# Substitutions in a nanobody against a terminase small subunit

The starting design was a 115-residue nanobody, modelled against a largely helical surface of the terminase small subunit from Kablunavirus. The target sequence may represent only one domain of that protein.

Target: MNENEIVVNQAVQTVLEILATAGLTQVIMDVEDMKLLVSMLKGRSATLNSSGRNSLREDELISRLTHQINRLEGRRS

Starting nanobody: QLQLVESGGGLVQAGGSMRLSCAASRNIRRYVMGWHRQAPGKQRELVAKILFRSTAYADSVKGRFTISRDNTKNTVYLQMNSLKVEDTAVYYCAAVDVLTLALYWGQGTQVTVSS

The predicted pose of the binder on its target:
């Protein structure tokens, strides 16, 4: 694995560690940060589905982040 | 397409402090920002990284170095305290786009710690 691949993998690990935080809180992320991660997870889910792999973990995280975003931006539809 | 410019390096005595800056050409919110260093004859190694308010450090620098960012200035900092001769290296700023995984490097800034 070359140096650039190592650096990219370290960045992916950072995202995964943030996503593993139980309760997903504003201490680490504001709403814009959460929306960014939702976009990343949707892309990952699409890639898994196109390769015939399940995306249940990613879909659950999307649902949790979306719920939190909605709560923080208000309750109106 | 993202440009990164490091500054703040130089010569410092052991036990001293120094602050490095990395100015980005655009907003850094969506990037995992990091500082890496390379001493002569060694491989480049991660020193510190930051995404949002989450930070992590190499064991060799924990408690001595602090990474931070200022989104209004598109700038990431590395505060280095209690410097040791073994911290002597070229320090590089790196950015990884969370969405595309594209990697960008700065040109590097030399830090020399004399005993």
């Amino acid at each position: 694995m070359n140096e650039n691949e190592i650096v990219v993998n370290q960045a992916v690990q950072t995202v995964l560690e943030i996503l593993a935080t139980a309760g997903l809180t504003q201490v680490i992320m504001d709403v814009e940060d959460m929306k960014l991660l939702v976009s990343m997870l949707k892309g990952r889910s699409a890639t898994l589905n196109s390769s015939g792999r399940n995306s249940l973990r990613e879909d659950e995280l999307i649902s949790r982040l979306t719920h939190q975003i909605n709560r923080l931006e208000g309750r109106r539809s | 397409q993202l440009q990164l410019v490091e500054s703040g390096g130089g010569l410092v005595q052991a036990g001293g402090s120094m602050r490095l800056s990395c100015a980005a050409s655009r907003n850094i919110r969506r990037y995992v920002m990091g500082w890496h260093r390379q001493a002569p004859g060694k491989q480049r190694e991660l020193v510190a990284k930051i995404l949002f308010r989450s930070t992590a450090y190499a064991d060799s620098v924990k408690g001595r170095f602090t990474i931070s960012r200022d989104n209004t200035k598109n700038t990431v900092y590395l505060q280095m305290n209690s410097l040791k001769v073994e911290d002597t290296a070229v320090y590089y700023c790196a950015a990884v786009d969370v969405l595309t995984l594209a990697l960008y490097w700065g040109q590097g800034t030399q830090v020399t710690v004399s005993s």

All structures and binding effects described here were computed, not measured in a laboratory. Numbering runs sequentially along each chain and follows no antibody scheme.

In CDR1, Arg29 formed salt bridges with an acidic patch on the target. In CDR2, Phe52 lay among the target's Ile18, Met29, Asp33, Leu36 and Leu37, while Arg53 paired its backbone with that of target Ile28. CDR3 spread valines and leucines across the target's helices, from Asn4 to Val15 and from Leu36 to Met40. Framework residues, including His36 and Trp105, leaned on the first helix.

## Step 1: Arg29 to Ser

Binder Arg29 was changed to Ser, and predicted binding fell sharply. Arginine had paired with the target's Asp30, Glu32 and Asp33, whereas the variant could not be placed reliably. A short, neutral serine presumably could not replace that electrostatic anchor.

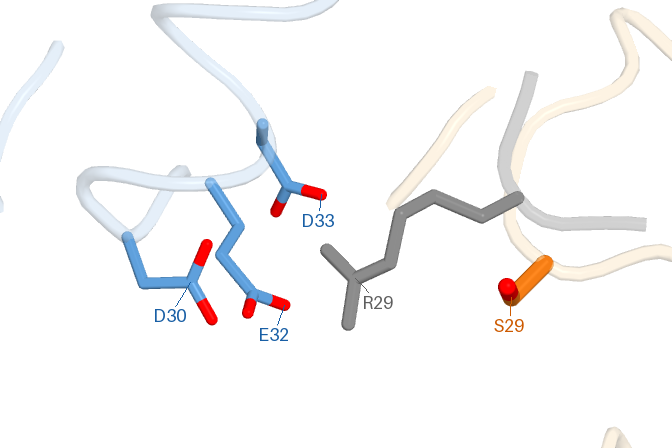
Arg29 to Ser, with the old side chain in gray, the new one in orange, and target Asp30, Glu32 and Asp33 in blue. In every panel, a dashed line is a polar contact in that particular model; a bond that most other predictions lack is treated as absent in the text.

## Step 2: Val98 to Met

With Met in place of binder Val98, the target was predicted to be engaged less well. Methionine kept valine's contacts with target Val15 and Met40 but lost Leu36, and binder Arg29 lost its salt bridge to Glu32. The longer, flexible chain apparently found no new packing to compensate.

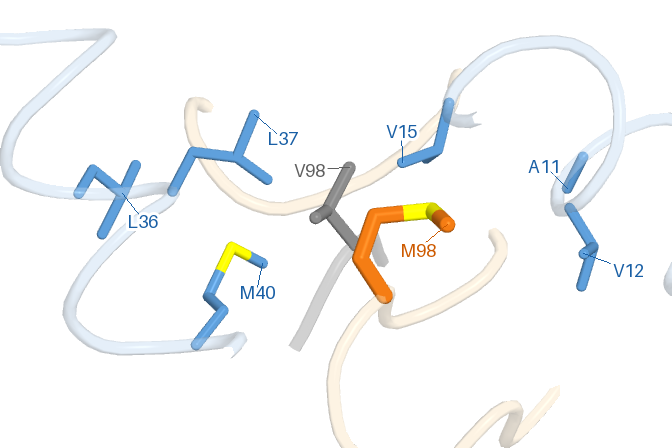
Val98 to Met, shown with target Val15, Leu36, Met40 and their neighbours.

## Step 3: Phe52 to Trp

There was reason to expect weaker binding from Phe52 to Trp in the binder. Phenylalanine had nestled against target Met29, Leu36 and Leu37, but tryptophan only grazed Ile18 and Ile28. The larger ring probably did not fit the same space.

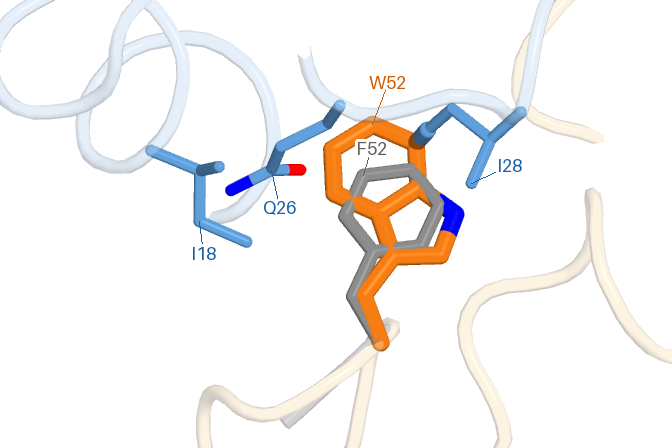
Phe52 to Trp near target Ile18, Gln26 and Ile28, with the old binder overlaid on the new pose.

## Step 4: Ser54 to Val

Binder Ser54 became Val, and computed binding diminished. Valine kept the contact with target Ile18 and added Ile28, but the backbone hydrogen bond between binder Arg53 and Ile28 disappeared. The branched side chain may have gained its packing at the expense of loop alignment.

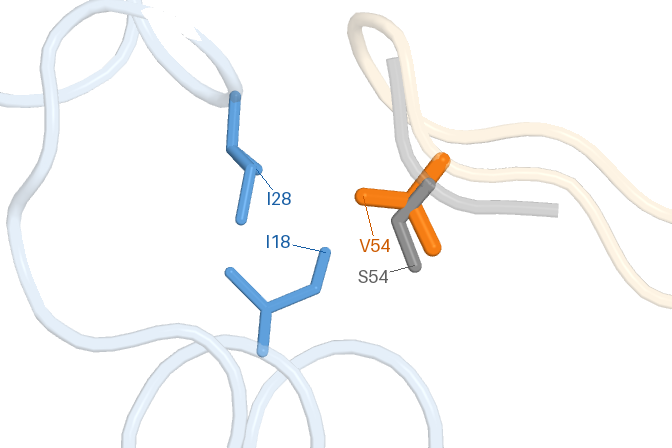
Ser54 to Val beside target Ile18 and Ile28.

## Step 5: Lys49 to Val

With Lys49 to Val in the binder, modelled engagement was poorer. Lysine had hydrogen-bonded to target Thr14 and the backbone of Gln10. Valine still touched Thr14, but its side chain cannot donate a hydrogen bond, which likely explains the decline.

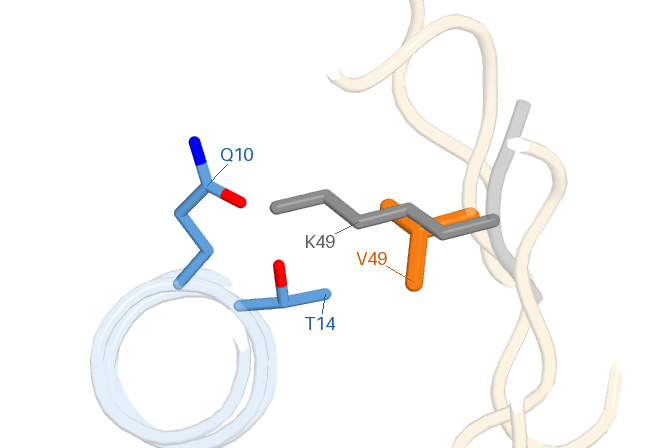
Lys49 to Val beside target Gln10 and Thr14.

## Step 6: Arg29 to Lys

Changing binder Arg29 to Lys was expected to weaken binding. Lysine retained the salt bridges to target Asp30 and Asp33 but let go of Glu32. Its compact charged tip seemed to span the patch less well than arginine's broad guanidinium group.

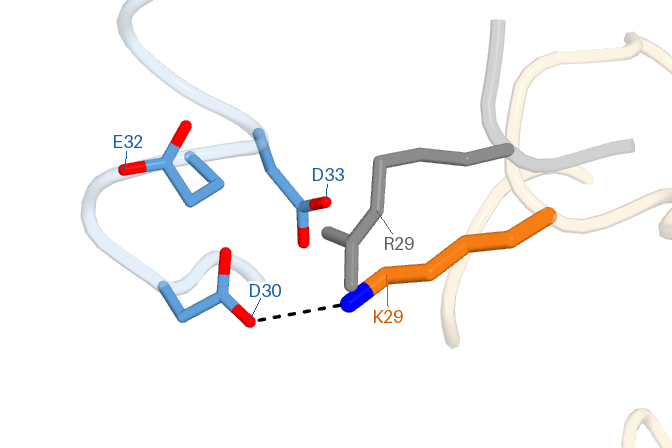
Arg29 to Lys with target Asp30, Glu32 and Asp33.

## Step 7: Phe52 to Tyr

Binder Phe52 was replaced by Tyr, and predicted binding declined. The ring gave up its former contacts and rested on target Ile28 instead, perhaps because a hydroxyl is costly to bury among mostly nonpolar residues. The starting sequence remained the working design.

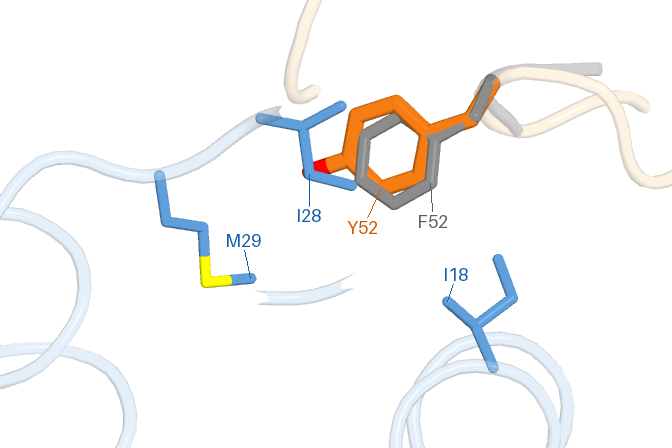
Phe52 to Tyr near target Ile18, Ile28 and Met29, with the old binder overlaid on the new pose.

## Step 8: Val98 to Tyr

With Val98 to Tyr in place, the binder was predicted to engage the target better, and this became the working design. Tyrosine kept target Val15 and Met40, left Leu36, and reached Val12, Leu41 and Arg44. Nearby contacts shifted too: binder Arg30 gained target Met40, while binder Phe52 lost Ile18 and Leu36.

Since methionine had not helped here, length alone seemed insufficient. A broad, rigid ring probably filled the space between the helices more effectively.

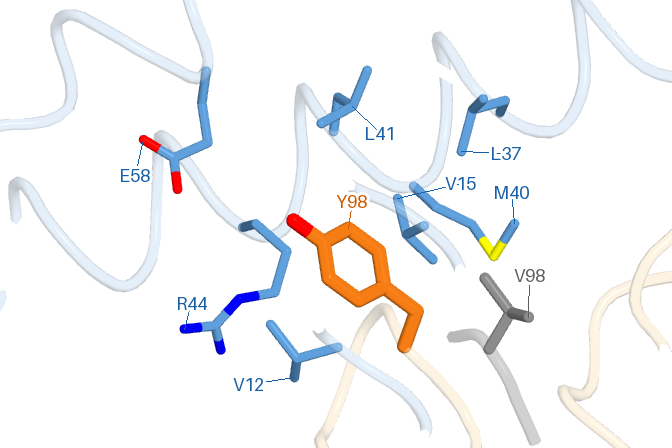
Val98 to Tyr among target residues including Val12, Val15, Met40, Leu41 and Arg44.

## Step 9: Val32 to Leu

There was reason to expect much weaker binding from Val32 to Leu in the new working design. Valine had sat against target Ala11 and Thr14, and no dependable arrangement emerged with leucine. Branching farther from the backbone may have crowded the target helix.

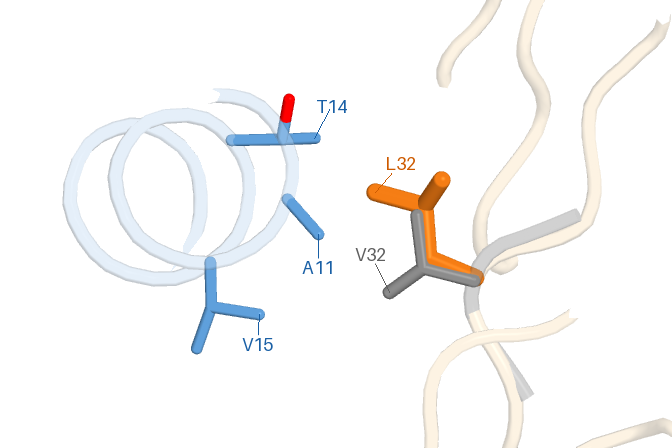
Val32 to Leu with target Ala11, Thr14 and Val15.

## Step 10: Leu101 to Phe

Binder Leu101 was changed to Phe, and computed binding dropped steeply. Leucine had lain against the target's Val8 and Arg44. The variant's placement was too uncertain to reveal a cause, although the ring may have been too bulky.

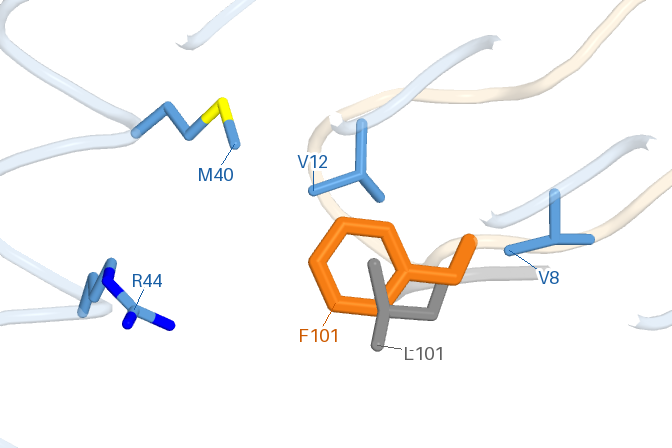
Leu101 to Phe with target Val8, Val12, Met40 and Arg44.

## Step 11: Phe52 to Leu

With Leu replacing binder Phe52, predicted engagement was far worse. Phenylalanine had contacted target Ile28, Met29, Asp33 and Leu37, while leucine merely brushed Gln26 and Val27. Binder Arg53 also lost its backbone bond to Ile28, suggesting that CDR2 had slipped.

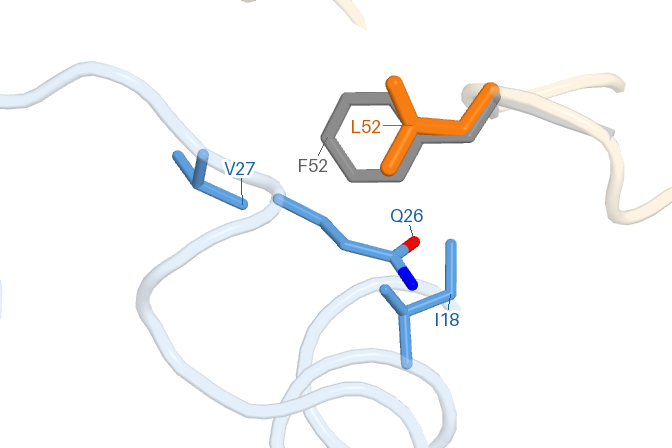
Phe52 to Leu near target Ile18, Gln26 and Val27, with the old binder overlaid on the new pose.

## Step 12: Leu99 to Thr

Leu99 to Thr in the binder was expected to strengthen binding, and it joined Tyr98 in the working design. Leucine had rested on target Met40 and Gly43. Threonine kept the Gly43 contact and hydrogen-bonded to the backbone of Met40, while the binder's own Arg44 regained a backbone hydrogen bond to target Glu3.

Glycine leaves the nearby helix backbone relatively exposed, which may be why a small hydroxyl-bearing side chain suited this spot.

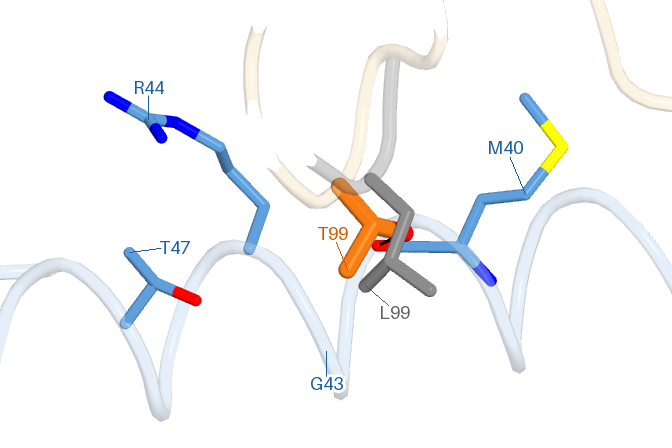
Leu99 to Thr with target Met40, Gly43, Arg44 and Thr47.

## Step 13: Phe52 to Leu

Binder Phe52 was again changed to Leu, now alongside Thr99, and predicted binding was roughly preserved. Leucine lost target Met29 but stayed on Asp33 and Leu37, and binder Leu51 gained Val15 and Met40. Staying seated may explain the contrast with step 11, a reminder that a substitution's effect can depend on the surrounding sequence. The working design kept Phe52.

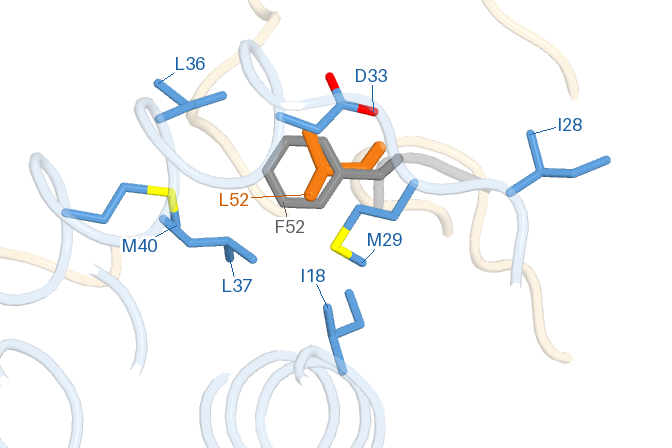
Phe52 to Leu among target residues including Met29, Asp33 and Leu37.

## Step 14: Leu103 to Lys

With Leu103 to Lys in the binder, computed engagement was much poorer. Leucine had covered target Asn4, Val7 and Val8, and the variant had no trustworthy binding position. Pressing a charge against those valines was probably unfavourable.

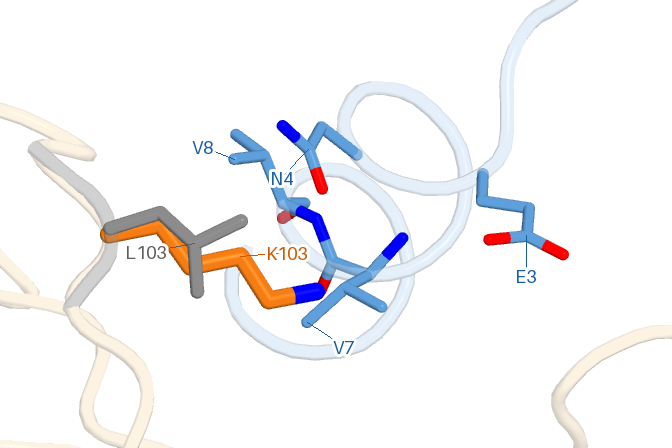
Leu103 to Lys near target Glu3, Asn4, Val7 and Val8, with the variant overlaid on the earlier pose.

## Step 15: Arg53 to Ile

There was reason to expect far weaker binding from Arg53 to Ile in the binder. Isoleucine kept the packing and backbone pairing with target Ile28 and added Met29, but the hydrogen bond to the backbone of Val27 was gone. Losing that bond or the positive charge may have mattered, though the contacts do not explain so large a drop.

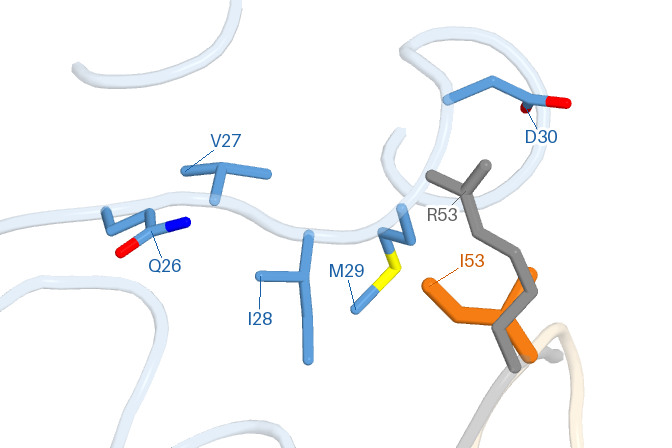
Arg53 to Ile along target Gln26 through Asp30.

## Step 16: Arg29 to Lys

Binder Arg29 was changed to Lys in the current working design, and modelled binding stayed about level. Lysine held target Asp33 and Leu36 while losing Asp30 and Glu32. Unlike in step 6, arginine had no salt bridge to Glu32 to forfeit, which may have softened the exchange. Arg29 was retained.

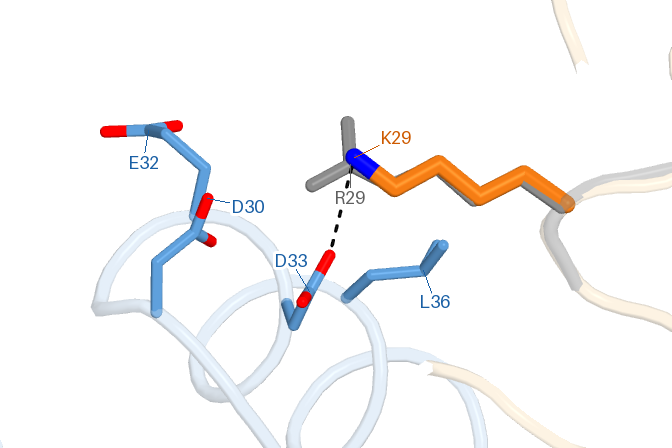
Arg29 to Lys with target Asp30, Glu32, Asp33 and Leu36.

## Step 17: Leu103 to Phe

With Phe in place of binder Leu103, the target was predicted to be engaged less well. Both side chains touched target Asn4, Val7 and Val8. Binder Lys49 gained a salt bridge to target Glu17, while binder Arg44 lost its bond to Glu3. These mixed changes offered no clear explanation.

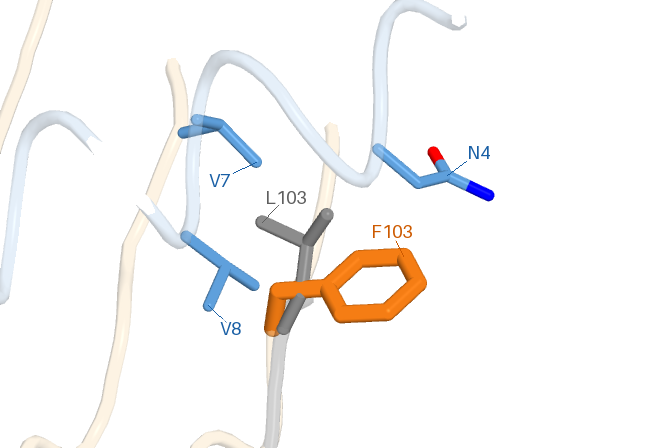
Leu103 to Phe with target Asn4, Val7 and Val8.

## Step 18: Val32 to Ile

Val32 to Ile in the binder was expected to leave binding about unchanged, and it was not carried forward. Isoleucine met target Ala11 and Thr14 just as valine had. Both branch at the beta carbon, unlike leucine, so shape seemed to matter more than size here.

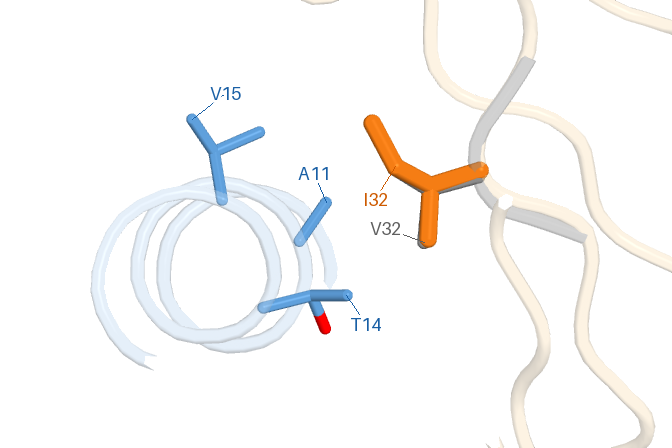
Val32 to Ile with target Ala11, Thr14 and Val15.

## Step 19: Arg30 to Gly

Binder Arg30 became Gly, and predicted binding diminished. Arginine had lain across target Leu36 and Met40, which glycine scarcely reached. The long side chain had probably served as a packing surface, and glycine may also have loosened the loop.

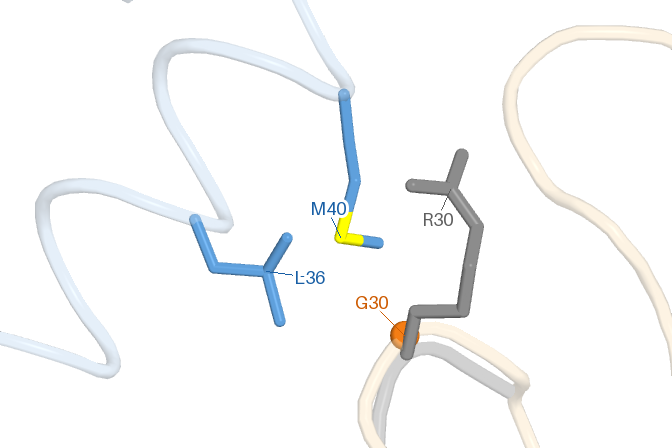
Arg30 to Gly with target Leu36 and Met40.

## The resulting design and the target's preferences

The best design carried Val98 to Tyr and Leu99 to Thr. It was predicted to bind far better than the starting nanobody, and its interface was modelled with confidence.

Final nanobody: QLQLVESGGGLVQAGGSMRLSCAASRNIRRYVMGWHRQAPGKQRELVAKILFRSTAYADSVKGRFTISRDNTKNTVYLQMNSLKVEDTAVYYCAAVDYTTLALYWGQGTQVTVSS

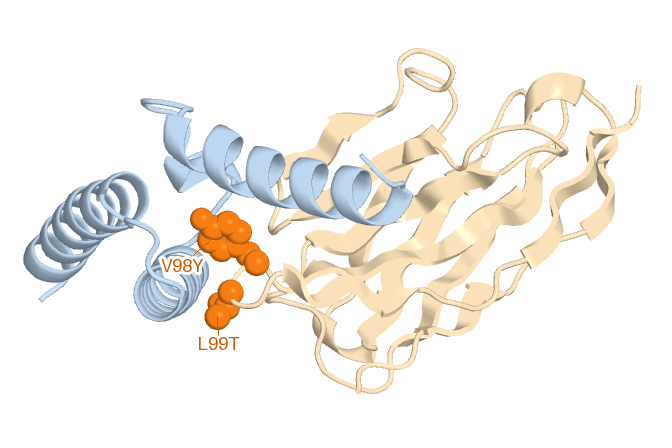
The whole final complex, with the target in pale blue, the binder in pale orange, and binder Tyr98 and Thr99 as orange spheres.

In the binder's CDR3, the predictions favoured tyrosine at 98 to reach between the target helices, and threonine at 99 to bond with the backbone of target Met40. Leucine was preferred at 101 and 103, where phenylalanine at either position, or lysine at 103, was best avoided.

In CDR1, they favoured a positive charge at 29 facing the acidic patch, with arginine the more consistent choice and serine very costly. Position 30 benefited from a side chain long enough to cover target Leu36 and Met40. Position 32 suited beta-branched valine or isoleucine, but not leucine.

In CDR2, they favoured the hydrogen-bonding Lys49 and Arg53 and the small Ser54 over branched hydrophobic replacements. Phenylalanine was the most dependable residue at 52, where tryptophan and tyrosine fared worse and leucine was tolerated in only one background. Overall, the predictions rewarded added bulk only at 98, and otherwise favoured close-fitting nonpolar side chains supported by salt bridges and by hydrogen bonds to the target's backbone.